The target is a putative methylated-DNA--[protein]-cysteine S-methyltransferase from Corynebacterium.

Target sequence: MSEPAEPSEVAQRVLYIAGLIPPGNVSTYGEVGKAADATARQVGSIMRLWGSRISWWRVIKADGSSHDFDRAKSHWEDEGIQLRGMKVRMDLCGLDHRDLRDIVKHMPPAAAESVNLAAGCKLGGYERHRSTDLG

Starting minibinder: SRNRLLAVVNLPDGKKLVLEFDVPASDSELERKYREAEEALREKGVEEERIRDIMKAIRTWAKGLRQ

Backbone model:
Amino acid sequence: MSEPAEPSEVAQRVLYIAGLIPPGNVSTYGEVGKAADATARQVGSIMRLWGSRISWWRVIKADGSSHDFDRAKSHWEDEGIQLRGMKVRMDLCGLDHRDLRDIVKHMPPAAAESVNLAAGCKLGGYERHRSTDLG
Amino acid sequence: SRNRLLAVVNLPDGKKLVLEFDVPASDSELERKYREAEEALREKGVEEERIRDIMKAIRTWAKGLRQ
Repeated sequence: MSEPAEPSEVAQRVLYIAGLIPPGNVSTYGEVGKAADATARQVGSIMRLWGSRISWWRVIKADGSSHDFDRAKSHWEDEGIQLRGMKVRMDLCGLDHRDLRDIVKHMPPAAAESVNLAAGCKLGGYERHRSTDLG
Repeated sequence: SRNRLLAVVNLPDGKKLVLEFDVPASDSELERKYREAEEALREKGVEEERIRDIMKAIRTWAKGLRQ
């Protein structure tokens, strides 16, 4: 009896990082990719296959647009994400790959488990390292 | 360890402010943290209209986590 395959290791990293983007913030396919050691193209493919399991509207194109504006717009409005025309105000709420890595590093284990459960992923052995430097 | 709400705010000077809230927390503790977050944003030069939008997102997320 076949079951839907679990996401690959690359897909798990992408979905984990994307799922931890806080409400009210967004990031881009490229920046998620940098944080996950994946290309922007891989991130796009993974989000098309698996993104519906997580907060997919928080991963957008570099110019601030979404592949599905109509569906994303209501999510953005619910989260107080500001727009200019049909594009997100990236200057106000955009996160780069360093922001994403810091969020992953400091996310409480219960929040991380919640994201993994939603995405259908399991975290393997995970070791913490040194302090954070945001500046 | 408890669930925490994280919010990241891009400040006018290009730096970022990270706000952390324990969830679940008492209603009074949450309101105190919301007021502290608003004051911190104001002190960092964030305009009032934007503070309202940010706090809307934070409150919405916190409600979802408490359910």

None of these binders was made or tested, so every structure and binding effect is a computed prediction.

With Val8Thr/Trp61Thr, the first design, affinity for the target was predicted to decrease. The mutations put a small polar side chain at hydrophobic positions in the binder's first strand and second helix. Neither this design nor the start could be placed reliably on the target, so contacts could not explain the loss.

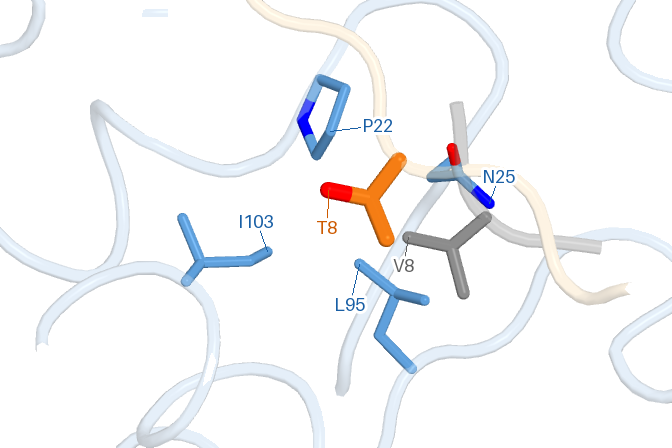
Val8Thr near target Pro22, Asn25, Leu95 and Ile103, with the old side chain gray, the new one orange and target residues blue. Throughout, dashed lines are the polar contacts of just the one model drawn; the text goes by what most predictions agree on, which may be fewer bonds.

Carrying Arg50Asn, the binder formed a weaker modelled interaction than the start did. The second helix gave up a long, positive side chain for a short amide, but the binding mode remained too uncertain to show why that mattered.

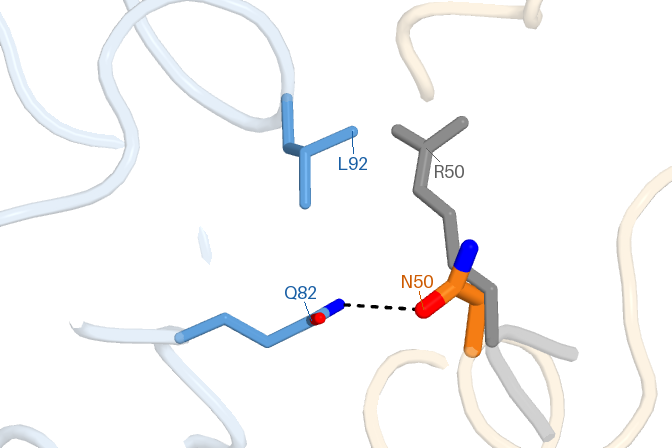
Arg50Asn beside target Gln82 and Leu92.

The design with Leu6Val/Asp53Arg outperformed the start in predicted binding and became the best design so far. A credible binding mode appeared, with binder Val6, in the first strand, grazing target Pro22 and binder Arg53, in the second helix, resting against target Gln82. The charge reversal may have suited the target's nearby acidic stretch, Glu77 to Glu79, though neither mutation was tried alone.

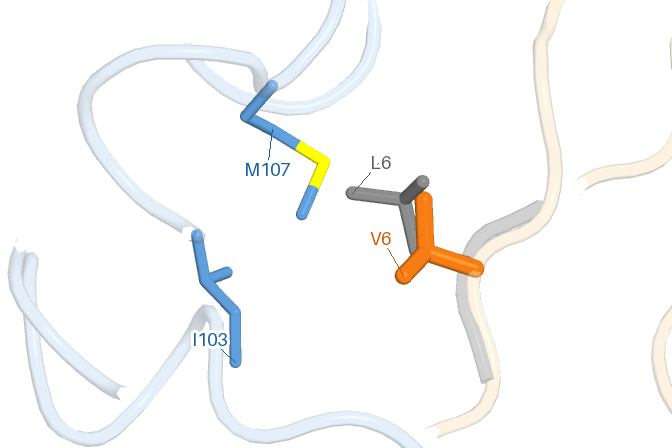
Leu6Val with target Ile103 and Met107.

For Asn10Asp, the predicted change in binding was a decrease. Binder Asn10, in the first strand, had hydrogen-bonded to the backbone of target Asp91 and Gly94 and lain against Leu92 and Cys93. Aspartate lacks the amide's hydrogen-bond donor and adds negative charge, which may be why the variant had no dependable placement.

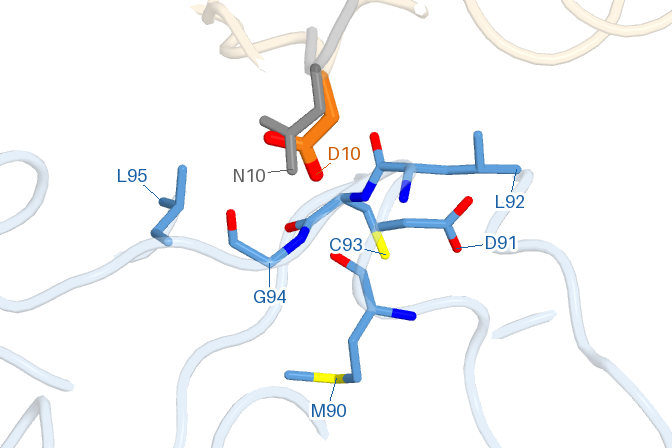
Asn10Asp, overlaid on the earlier pose, with target Met90 through Leu95.

With Val6Ala, affinity was expected to stay about the same, and valine was retained. Both side chains only brushed target Pro22, so there was apparently little contact to lose, although the binder shifted position.

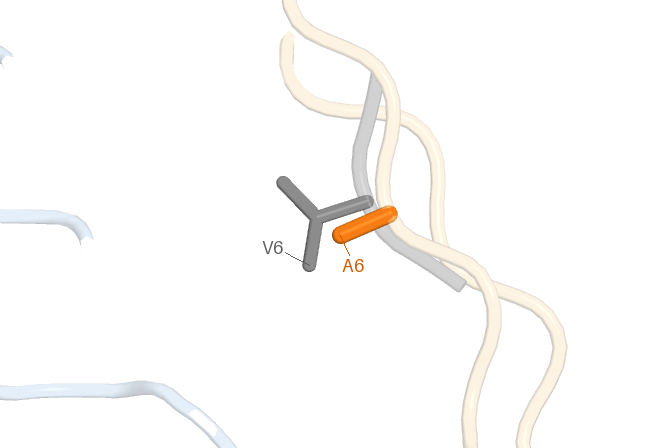
Val6Ala, with no target residue near enough to draw.

Carrying Asn10Asp/Ala57Gly, the binder had a far weaker predicted interaction than the best design so far. Besides losing the Asn10 amide, it lost the Ala57 methyl group, which had reached from the second helix to target Glu79, and no clear binding mode remained. The drop exceeded that for Asn10Asp alone, suggesting that glycine added a cost in this background.

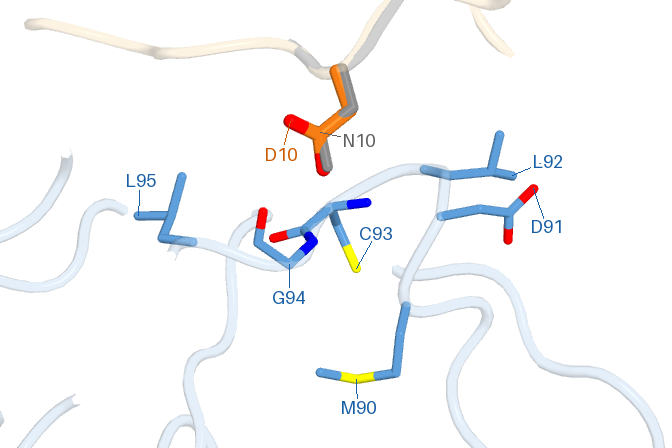
Asn10Asp from this pair, overlaid on the earlier pose, with target Met90 through Leu95.

The Arg4Val/Arg50Val design fell far short of the best design so far in computed binding. Binder Arg4, in the first strand, had leaned on target Pro108, while binder Arg50 had lain against target Leu92 and hydrogen-bonded to its backbone. Valine has neither the reach nor the side-chain donors, a plausible reason why the binder could no longer be placed, but the blame could not be divided.

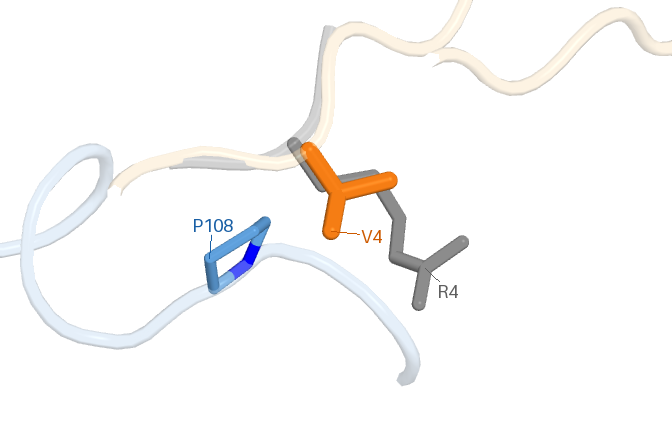
Arg4Val, overlaid on the earlier pose, with target Pro108.

The computed effect of Asn3Gln/Arg53Tyr was a decrease in binding. Binder Asn3, in the first strand, had only skimmed target Ala110, whereas binder Arg53 had sat against target Gln82. That made the arginine the likelier loss, although the mutations came together and the new placement was unreliable.

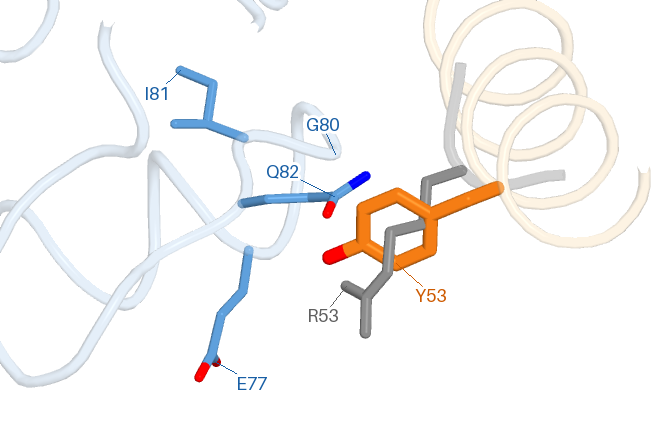
Arg53Tyr among target Glu77, Gly80, Ile81 and Gln82.

With Ala7Arg, affinity was predicted to rise sharply, and the mutation was carried forward. In the binder's first strand, alanine had scarcely reached target Pro22 and Asn25. Arginine lay against target Gly24 and hydrogen-bonded to the backbone of Glu79 and Gly80, so its length and donors probably suited this site. Elsewhere, binder Val6 settled onto target Pro22, and binder Lys16 traded contact with target Leu95 for a hydrogen bond to the Gly94 backbone.

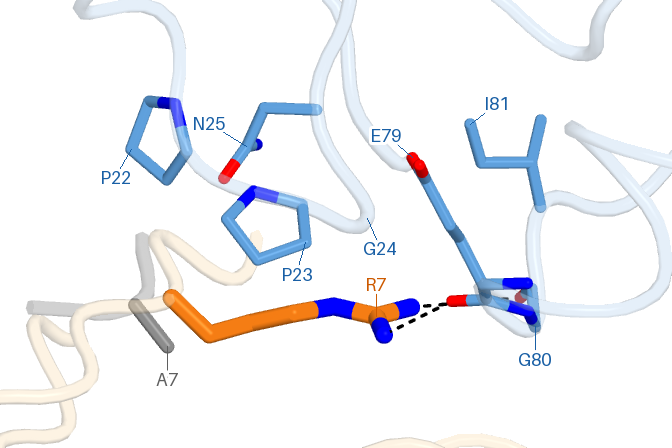
Ala7Arg with target Pro22 through Asn25 and Glu79 through Ile81.

Carrying Ala57Gly/Trp61Ala, the binder formed a stronger modelled interaction and became the best design so far. Binder Trp61 had contacted target Pro23 and Glu79, and alanine kept only Pro23, while binder Gly57 just grazed target Asp78 to Gly80. Binder Leu5 gained contact with target Pro23, although Arg7 lost its hydrogen bonds to target Glu79 and Gly80, and Asn10 its contact with target Cys93. A less bulky helix face may have seated better, but neither mutation could be credited alone.

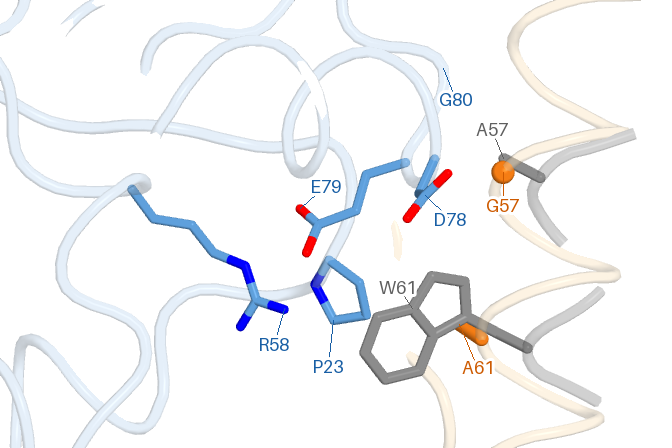
Trp61Ala and Ala57Gly with target Pro23, Arg58 and Asp78 through Gly80.

The design with Val6Thr/Gly57Pro greatly underperformed the best design so far in predicted binding. The binder sat differently, with Pro57 against target Glu79 and Thr6 only skimming target Pro22 and Pro23. Proline may have distorted the helix, and threonine made a hydrophobic contact more polar, so either could have contributed.

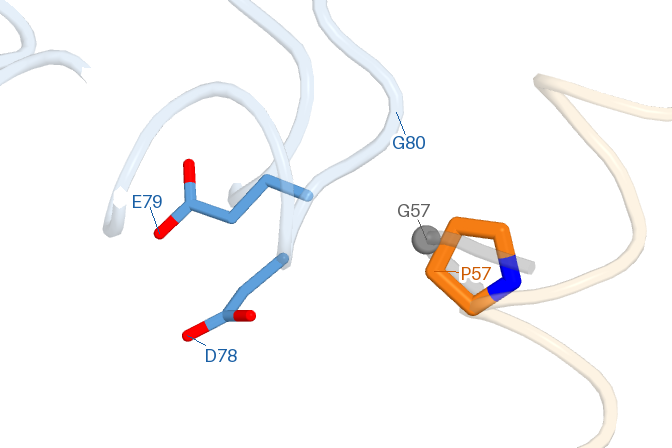
Gly57Pro beside target Asp78, Glu79 and Gly80.

For Lys16Arg/Arg50Lys, the predicted change was a large decrease in binding. Binder Lys16, in the second strand, had formed a salt bridge with target Asp99 and a hydrogen bond to the Gly94 backbone, while binder Arg50 had bonded to the backbone of target Leu92. Both charges were preserved, yet no trustworthy placement remained, suggesting that side-chain geometry mattered at one or both sites.

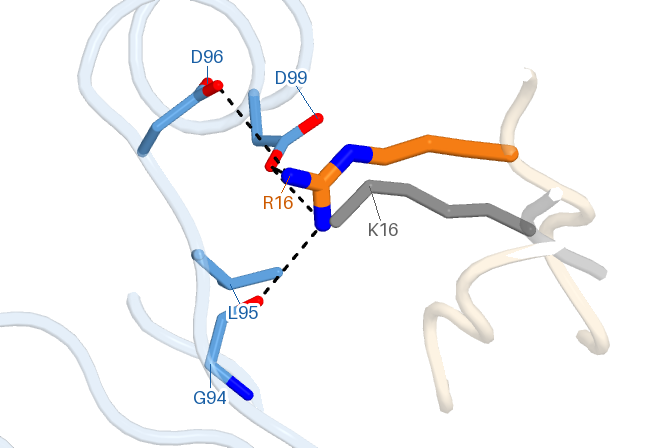
Lys16Arg with target Gly94, Leu95, Asp96 and Asp99.

With Val6Ser, affinity was expected to decrease. Valine's snug contact with target Pro22 became a glancing one with Pro22 and Pro23, though binder Arg7 regained its hydrogen bond to target Glu79. Alanine had been tolerated before that snug contact formed, so the cost could have reflected either the lost packing or serine's polarity.

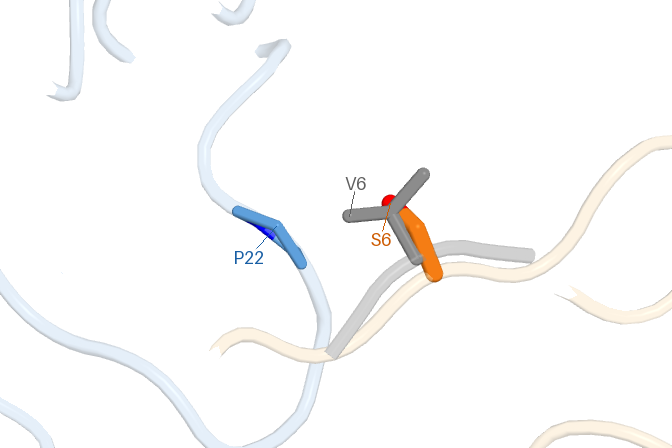
Val6Ser next to target Pro22.

Carrying Val8Thr alone, the binder had a far weaker computed interaction than the best design so far. Binder Val8 had rested on target Leu95 while its backbone hydrogen-bonded to target Asn25, and the variant had no settled binding mode. Threonine is nearly the same shape, so the likely trouble was a hydroxyl in a hydrophobic contact.

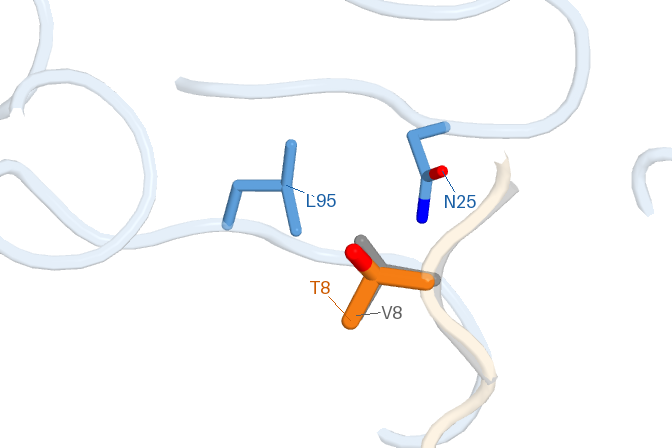
Val8Thr, overlaid on the earlier pose, with target Asn25 and Leu95.

The Ala61Leu design trailed far behind the best design so far in predicted binding. Leucine still met target Pro23, but binder Leu5 no longer did. That contact had also been absent with tryptophan at binder position 61, suggesting that bulk here kept the strand off the target.

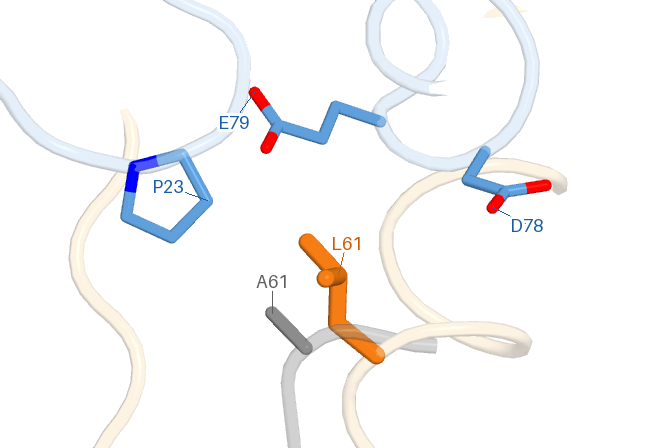
Ala61Leu with target Pro23, Asp78 and Glu79.

For Lys56Gly/Thr60Arg, predicted binding was essentially unchanged, and the pair was not kept. In the binder's second helix, Lys56 had hydrogen-bonded to the backbone of target Glu77, and glycine made no lasting contact. Binder Arg60 kept threonine's contact with target Asp78 and added hydrogen bonds to the Glu77 and Asp78 backbone as the binder shifted. Gain and loss may have cancelled.

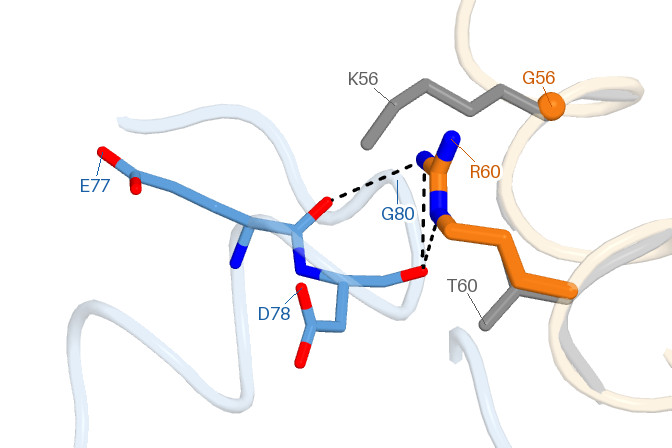
Thr60Arg and Lys56Gly with target Glu77, Asp78 and Gly80.

The best design overall carried Leu6Val/Ala7Arg/Asp53Arg/Ala57Gly/Trp61Ala. It had a confidently modelled interface and was predicted to bind far better than the start.

Final sequence: SRNRLVRVVNLPDGKKLVLEFDVPASDSELERKYREAEEALREKGVEEERIRRIMKGIRTAAKGLRQ

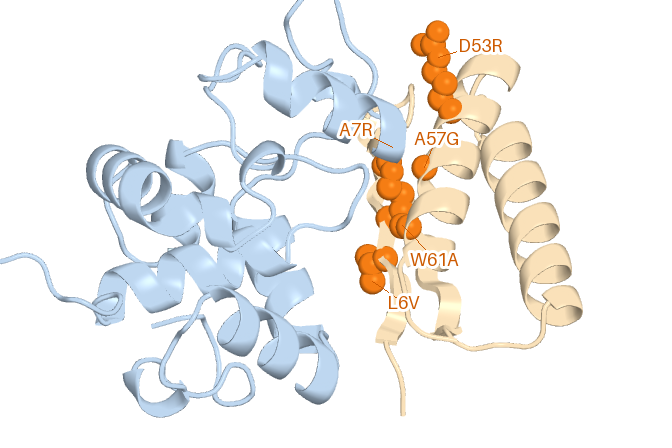
The final complex, with the target pale blue, the binder pale orange and side chains that differ from the start as orange spheres.

Against this target, the predictions favor a binder strand running along the loops at Pro22 to Asn25 and around Gly94. Binder Leu5, Val6 and Val8 supplied hydrophobic side chains for target Pro23, Pro22 and Leu95, respectively. They also favor hydrogen-bond donors that reach the target's backbone: binder Arg7 to Gly24 in the final model, Asn10 to Asp91 and Gly94, Arg50 to Leu92, and Lys16 to Gly94, alongside its salt bridge with target Asp99. On the binder's helix, they favor Arg53 against target Gln82 and the small Gly57 and Ala61 together.

The changes the predictions disfavor are polar side chains at binder positions 6 and 8, an acid at 10 and bulk at 61. Proline at 57 and replacements for Arg4, Lys16 or Arg53 also look risky, though these were tried only in pairs, and every design that replaced Arg50 lost predicted affinity.